# Design review: a minibinder against a rosid S-protein homolog

The target is an S-protein homolog from rosids, possibly a single domain of it. Its site combines aromatic-rich strands with neighbouring loops.

Target sequence: MSGSKSRVCYANYMLLLLFSFSLRNELGMAYQEKFLGLGEKVKVNVMNRLGKGQSLSLHCQSKDNDLGQQSVADGGEYGWDFTTNIIGNTLFYCDMGWKSTDQFHFDSYTSTRDHVRCKTDCTWLVAGEGIYGKNDQTGFWEFIYHW

Starting binder, 75 residues: DDEDEEELMRLHAVRLAQSNPAFAALLGNQDDLERFDAELLSLEKIGDGRYRAVIRVTDKETGKSEKIRFTVRRQ

Structure prediction before any mutation:
Amino acid sequence: MSGSKSRVCYANYMLLLLFSFSLRNELGMAYQEKFLGLGEKVKVNVMNRLGKGQSLSLHCQSKDNDLGQQSVADGGEYGWDFTTNIIGNTLFYCDMGWKSTDQFHFDSYTSTRDHVRCKTDCTWLVAGEGIYGKNDQTGFWEFIYHW
Amino acid sequence: DDEDEEELMRLHAVRLAQSNPAFAALLGNQDDLERFDAELLSLEKIGDGRYRAVIRVTDKETGKSEKIRFTVRRQ
């Protein structure tokens, strides 16, 4: 009867596999987070600060993702997040409206422009005079678009 | 004239912080703009017609203050 020796070898093999898997899983997760962190997690946020109860019609999209039509109440905001590519550009653009005839199109994120101003937190403030973008390193609201 | 421009830009920055719904809303409801005082703390030229302003805004009813940091451009 060889089942006893086979079971002992199998049990030791299973224990070694479980131990190796546990160690590999712990180290793999740590390295994986460092490697996968080569792209930056970015949140873009669009704040409606038009005032006077004015709602903001907002439609943002990229080449591959349509975020859908949004209605942003005065004092409200709409945001989304993504991970940038290390190589190549990431682009989101938005079409806005807040009166029946007023419309404005802008790039809400492009890697070329925005890596300098906002690393991870790209907040836009839509005001009556234009759009401010927050520099997330200095804390300054930078006046980017005038209308 | 550089000194004339800086004086105009000081006034512009204070008015923006005091009366702009966008910045008033950062501190509370903009419906009562007389409730807030604005004090220019600094104005730094950072390019041709471009300035950085730091303004302390104080809610006169609560005494709460915050600093607002923003850039302004010559119009």
């Amino acid at each position: 009867m060889s089942g006893s020796k086979s079971r002992v070898c199998y049990a030791n093999y299973m224990l070694l596999l479980l131990f190796s898997f546990s160690l590999r899983n712990e180290l793999g997760m740590a390295y994986q987070e460092k490697f996968l962190g080569l792209g930056e997690k970015v949140k873009v946020n669009v704040m409606n600060r038009l005032g006077k109860g004015q709602s903001l019609s907002l439609h943002c999209q990229s080449k591959d993702n349509d975020l859908g039509q949004q209605s942003v109440a005065d004092g409200g905001e709409y945001g989304w997040d993504f991970t940038t590519n290390i190589i190549g550009n990431t682009l989101f653009y938005c079409d806005m409206g807040w009166k029946s005839t007023d419309q404005f199109h802008f790039d809400s994120y492009t890697s070329t422009r925005d890596h300098v101003r906002c690393k991870t937190d790209c907040t836009w403030l839509v005001a009556g005079e234009g759009i401010y973008g927050k520099n997330d390193q200095t804390g300054f609201w930078e006046f980017i678009y005038h209308w | 004239d550089d000194e004339d421009e800086e004086e105009l830009m000081r006034l512009h920055a204070v008015r923006l912080a005091q009366s702009n719904p966008a910045f008033a809303a950062l501190l509370g409801n903009q419906d009562d703009l007389e409730r807030f005082d604005a004090e220019l703390l600094s104005l730094e030229k950072i390019g041709d017609g471009r300035y950085r302003a730091v303004i302390r805004v104080t809610d006169k009813e609560t005494g709460k203050s915050e600093k607002i940091r923003f850039t302004v451009r010559r119009q």

At the start, the binder's third strand pairs with the target backbone at W141, its second strand lies against target F140, and its second helix meets target L125, A127, Y132 and W141. All structures and changes in binding described here are computed, not measured. Each variant is built on and compared with the baseline, the best design so far.

## 1. T71I/R74K

Binder T71, in the third strand, pairs with target W141, touches E142 and hydrogen-bonds to the F143 backbone. Binder loop residue R74 has no stable contact. When introduced together, these swaps greatly improve predicted binding, and both enter the baseline.

I71 keeps the pairing, gives up the F143 bond and adds packing against target F140. The binder shifts, and its R50 and R73 form salt bridges with target E142. Isoleucine against an aromatic ring is the likelier cause, since K74 stays off the interface.

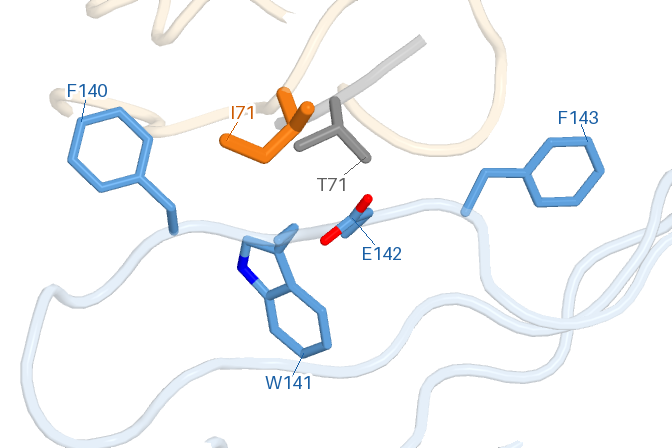
T71I beside target F140, W141, E142 and F143, with the old side chain gray, the new one orange and target residues blue. Throughout, dashed lines are the polar contacts of just the one model drawn; only those that persist from model to model count as bonds in the text.

## 2. Q30M/R50E

Binder loop residue Q30 grazes target R49 and G51, while second-strand R50 bridges to target E142. The pair seems to diminish predicted affinity and is dropped.

M30 remains peripheral, and E50 loses the bridge. Placing a negative charge near target E142 may be the problem.

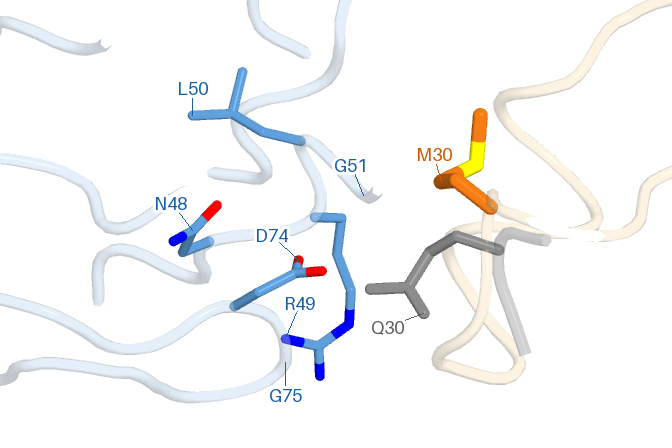
Q30M near target R49, G51 and D74.

## 3. I71T

Binder I71 rests against target F140 and E142 and pairs with W141. With threonine back in place, computed binding is much weaker than for the baseline, so I71 stays.

The bond to target F143 returns, but the pose shifts, losing this position's F140 packing and both E142 bridges. This isolates position 71 and suggests that hydrophobic contact is worth more here than threonine's hydrogen bond.

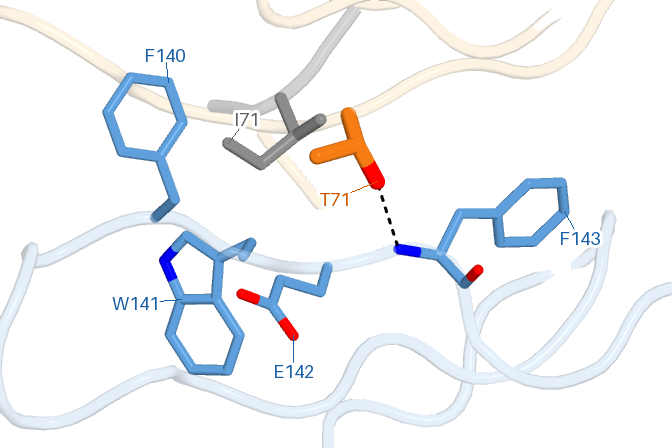
I71T beside target F140 through F143.

## 4. R52S

Binder R52, in the second strand, lies against target F140. Introduce R52S and the result is a predicted decline in binding, so the baseline stands.

S52 makes no lasting contact, and the binder moves, breaking its R50 bridge to target E142. Serine is probably too short to cover the ring as arginine does.

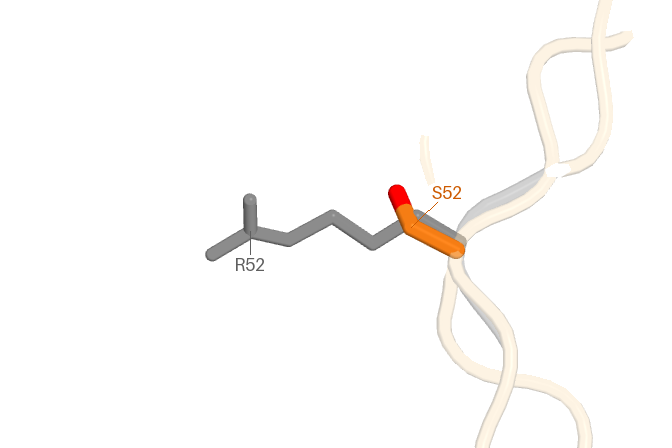
R52S, with the old binder laid onto the new pose.

## 5. A25V/R69Q

Binder A25, in the second helix, brushes target R49. Third-strand R69 lies along target G139 and F140 and pairs with W141. Given these swaps, binding is expected to be greatly diminished, and neither is kept.

V25 packs against target R49, while Q69 pairs with both W141 and F143. Binder R52 leaves target F140, and binder F70 leaves target Y132. The strand may have slipped into a poorer alignment, though neither swap is isolated.

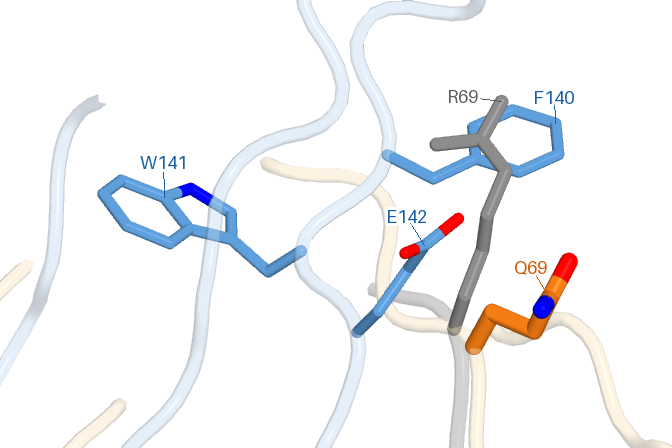
R69Q near target F140, W141 and E142, with the old binder laid onto the new pose.

## 6. A25E/I68M

Binder A25 and third-strand I68 make only glancing contact with target R49 and W141, respectively. According to the prediction, these swaps make the binder far worse at holding the target. Both are dropped.

Neither new residue finds a steady partner, so E25 forms no salt bridge with target R49. The pose shifts and binder R73 loses target E142, but the local contacts do not explain why.

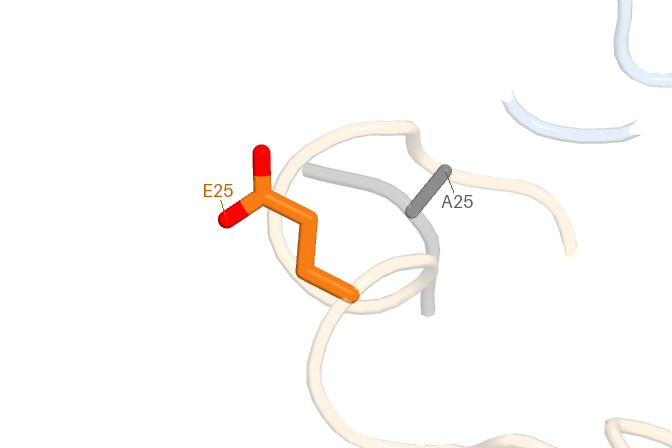
A25E, with the old binder overlaid on the new pose.

## 7. D31L/R52V

Binder loop residue D31 skims target K52, and binder R52 covers target F140. When introduced, these swaps severely impair modelled binding, leaving the baseline unchanged.

Neither replacement engages the target, and the binder moves. As with serine, a shorter side chain at 52 loses F140, which plausibly contributes. D31L may add its own cost.

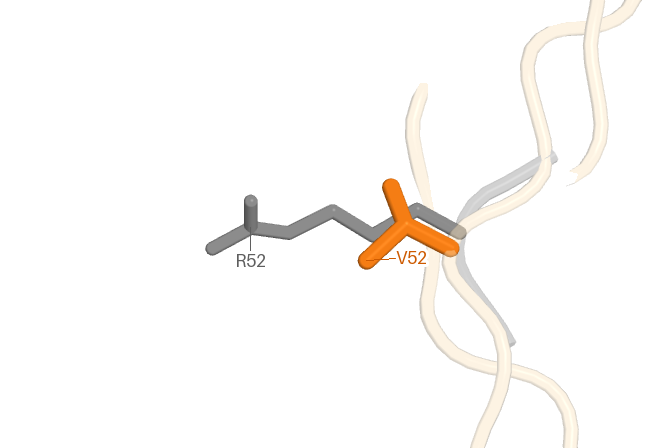
R52V, with the old binder laid onto the new pose.

## 8. D31E/R69K

Binder D31 sits at the edge of target K52, while binder R69 contacts target G139, F140 and W141. The pair seems to leave predicted affinity about intact and is not adopted.

K69 preserves arginine's contacts and adds a hydrogen bond to the target T138 backbone. E31 bonds to the target K52 backbone. Lysine appears to be a workable long, positive substitute, although the added bonds bring no clear gain.

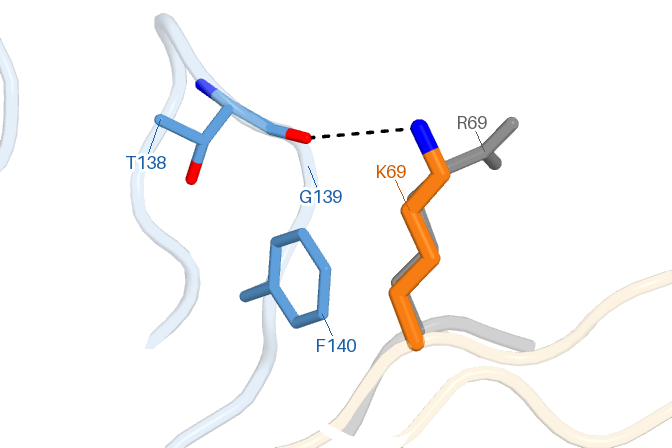
R69K beside target T138, G139 and F140.

## 9. A22H/A53V

Binder A22, in the second helix, sits against target Y132, and second-strand A53 grazes target F140. With both swaps in place, predicted binding is far weaker than for the baseline, which stands.

H22 meets target E129 instead of Y132, and the shifted binder also loses its F70 contact with that tyrosine. V53 remains marginal. Polar histidine may suit this patch poorly, or valine may disturb the binder's own packing.

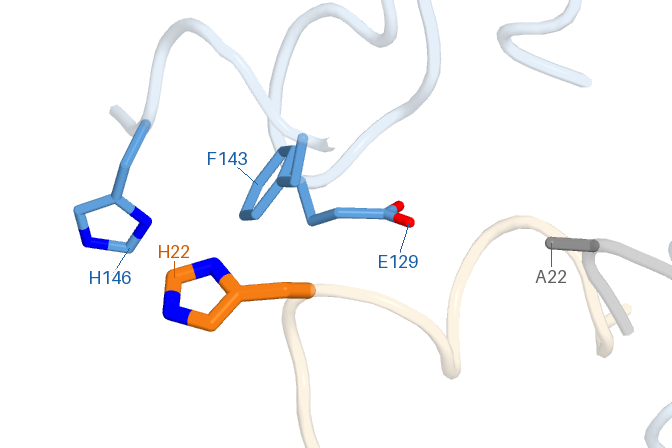
A22H near target E129, F143 and H146, with the old binder laid onto the new pose.

## 10. Q30D/I71T

Binder Q30 lightly contacts target R49 and G51, and binder I71 packs against target F140 and E142. Introduce these swaps and computed binding declines steeply, so neither is retained.

D30 has no stable partner. T71 again trades F140 packing for a bond to target F143 as the pose shifts. Judging from variant 3, I71T could account for the decline alone.

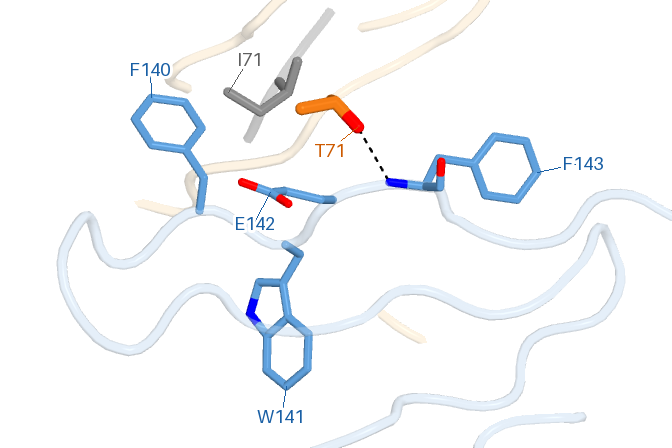
I71T alongside target F140, W141, E142 and F143.

## 11. A25I/F70G

Binder A25 just reaches target R49, while third-strand F70 rests on target Y132. Given these swaps, expected binding is sharply diminished, and both are discarded.

I25 packs against target R49, but G70 makes no steady contact, and binder R52 leaves target F140 in the altered pose. Glycine removes an aromatic ring and may loosen the strand, although its effect is not separated from that of A25I.

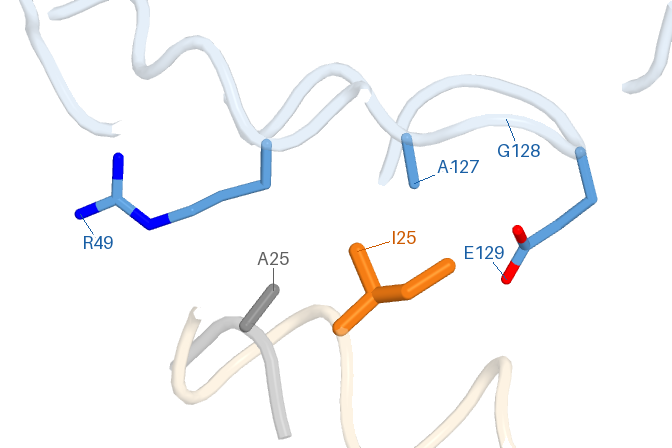
A25I near target R49, A127, G128 and E129.

## 12. F70A

Binder F70, the partner of target Y132, now changes alone. According to the prediction, F70A makes the binder much worse at holding the target, so F70 stays.

A70 only brushes target F140 and W141, and the pose holds. This points to the phenyl ring itself, which probably fills space among the target's aromatics that a methyl group cannot.

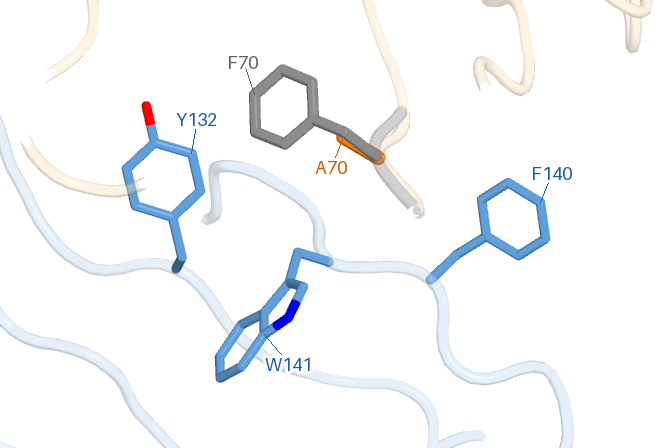
F70A beside target Y132, F140 and W141.

## 13. D31M/R69W

Binder D31 grazes target K52, and binder R69 runs along target G139 and F140. When introduced, these swaps impair predicted binding and are not kept.

M31 has no lasting contact. W69, like Q69, pairs with target W141 and F143 and leaves G139, while binder R52 loses target F140. A similar strand realignment may be responsible.

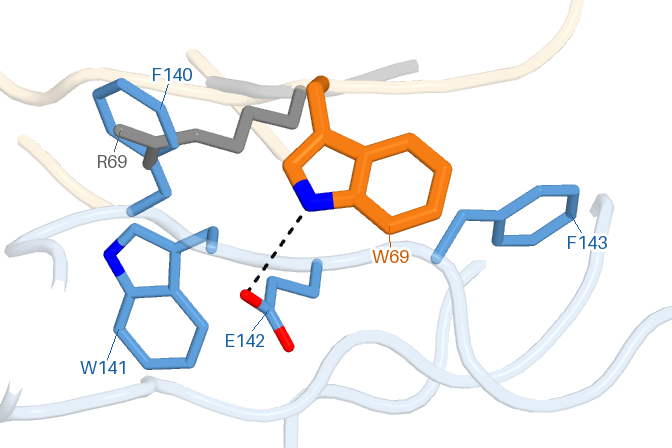
R69W near target F140 through F143, with the old binder laid onto the new pose.

## 14. R69N/F70I

Binder R69 covers target G139 and F140, and its neighbour F70 meets target Y132. The pair seems to diminish computed affinity greatly, and the baseline stands.

N69 bonds to the backbone of target W141 and F143 but loses its packing, and I70 only skims target Y132 and F143. The pose shifts and both bridges to target E142 disappear. Backbone pairing apparently cannot replace the side-chain fit.

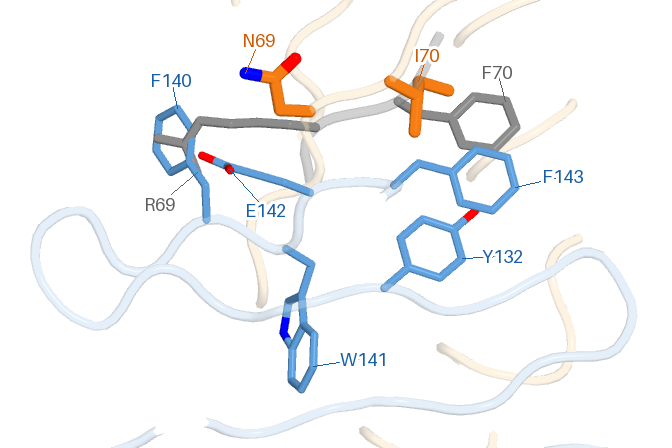
R69N/F70I near target Y132 and F140 through F143, with the old binder laid onto the new pose.

## 15. R69H

Binder R69, which contacts target G139, F140 and W141, changes alone. With histidine in place, predicted binding is far weaker than for the baseline, so R69 stays.

The variant cannot be placed reliably on the target, leaving no contacts to interpret. Histidine may lack the reach and flexibility that arginine and lysine share.

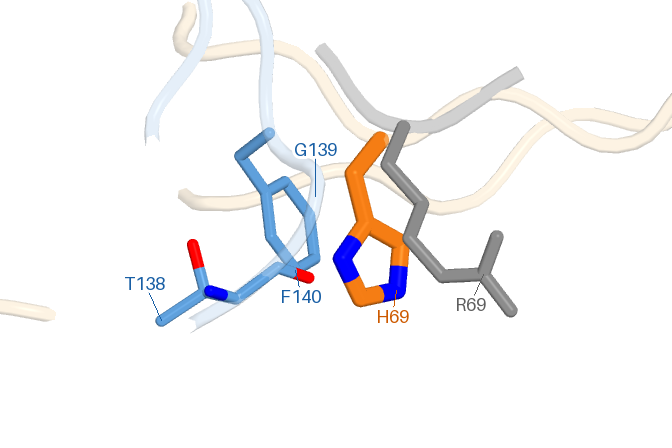
R69H laid onto the earlier design's pose, near target T138, G139 and F140.

## 16. A25R/Q30R

Binder A25 and Q30 both brush target R49, and Q30 also grazes target G51. Introduce two arginines and there is essentially no shift in predicted binding. Neither is adopted.

R25 packs against target R49 and hydrogen-bonds with it, while R30 lightly touches target G51 and D74. The cost of bringing positive charges together may offset the new contacts.

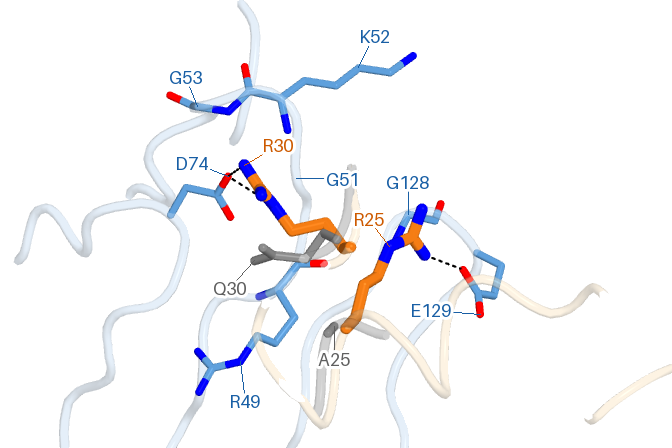
A25R/Q30R near target R49, G51, D74 and E129.

## 17. N20Y/R50K

Binder loop residue N20 makes slight contact with target E129 and Y132, and binder R50 bridges to target E142. Given these swaps, binding is expected to improve, and both join the baseline.

Y20 packs against target E129, while K50 has no steady contact, so the bridge from position 50 is dispensable here. Binder D31 also approaches the like-charged target D74. Tyrosine's broader surface may outweigh these costs, but neither swap is tested alone.

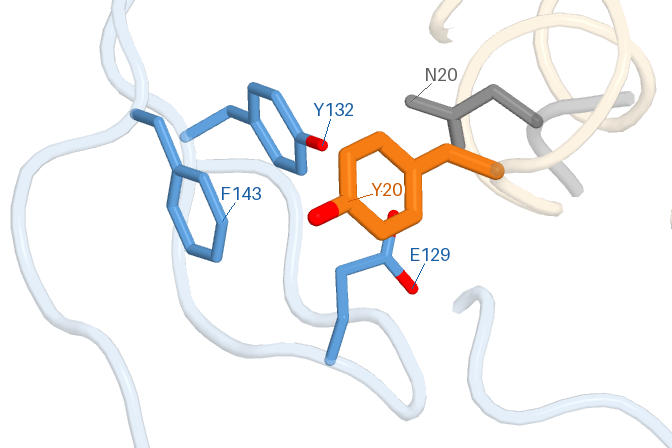
N20Y beside target E129, Y132 and F143.

## 18. A22F

Binder A22 offers only a methyl group to target Y132. According to the prediction, A22F makes the binder better at holding the target, and it is carried forward.

F22 packs against target L125, Y132 and W141, and its backbone bonds to E129. Binder Y20 releases target E129, while the binder A25 backbone bonds to target R49. A nonpolar ring probably fills this hydrophobic patch, which histidine does not engage in variant 9.

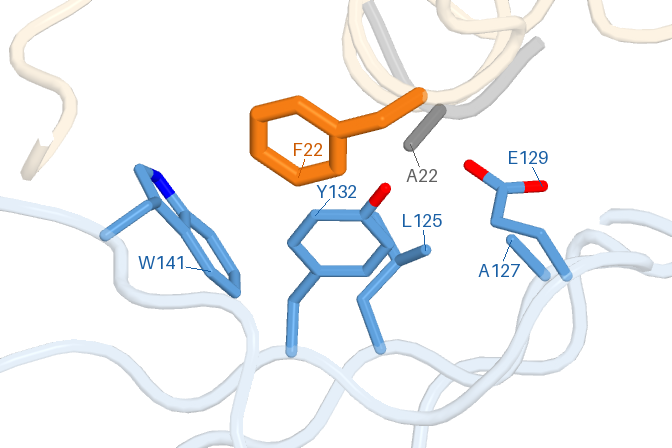
A22F among target L125, A127, E129, Y132 and W141.

## 19. Q30S/R52E

In this baseline, binder Q30 packs against target R49, G51 and D74 and hydrogen-bonds to D74. Binder R52 still covers target F140. When introduced, these swaps greatly impair predicted binding, and both are dropped.

Neither new residue holds a contact. The binder shifts, losing its bonds from F22 to target E129 and from D31 to target K52. Losing F140 fits the other swaps at 52, though shortening Q30 may also matter.

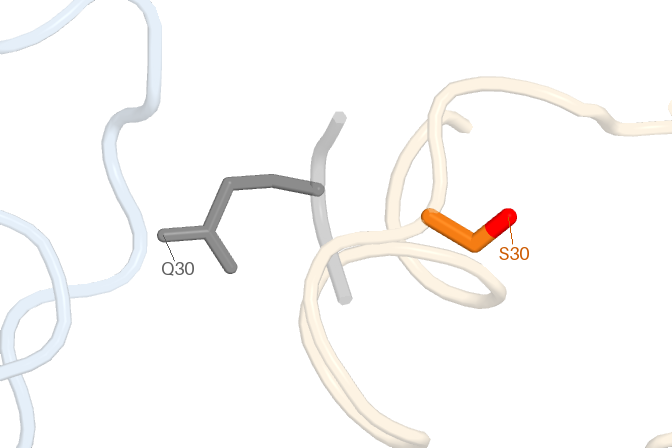
Q30S, with the old binder overlaid on the new pose.

## The best design and what the target favors

Variant 18 is the best design, carrying N20Y/A22F/R50K/T71I/R74K. Its predicted binding is far better than that of the starting binder, and its interface is modelled with confidence.

Final sequence: DDEDEEELMRLHAVRLAQSYPFFAALLGNQDDLERFDAELLSLEKIGDGKYRAVIRVTDKETGKSEKIRFIVRKQ

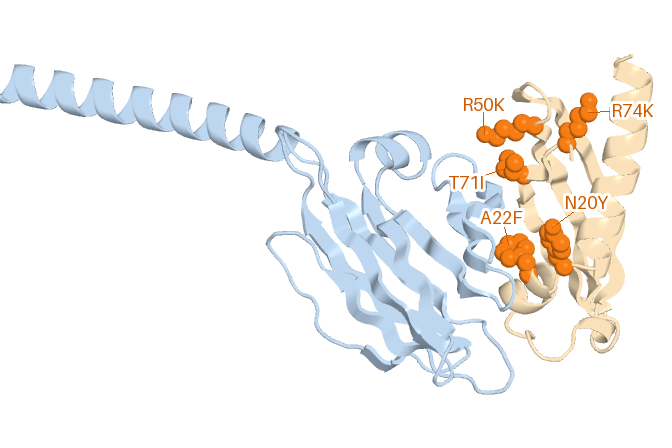
The final complex, with the target pale blue, the binder pale orange and side chains that differ from the start as orange spheres.

The predictions favor a binder strand paired with target W141 and supported by close side-chain packing. The clearest preferences, each backed by a single swap, are hydrophobic isoleucine at binder position 71 against target F140, phenylalanine at 70 against target Y132, and phenylalanine at 22 across target L125, Y132 and W141. Long, positive side chains also suit the surface around target F140: arginine at binder position 52, and arginine or, in the one pairing tried, lysine at 69.

The evidence at the rim is thinner. Binder Y20 and K50 are supported only as a pair, and the bridge from binder R73 to target E142 is never tested directly. Swaps that add contacts at binder positions 25 and 31 bring no predicted gain in the combinations tried.

The predictions argue against shrinking binder F70 or R52, returning to threonine at 71, or placing an amide or ring at 69, and more tentatively against a negative charge at 50. They favor preserving the packing around the target's aromatic residues over trading it for extra hydrogen bonds.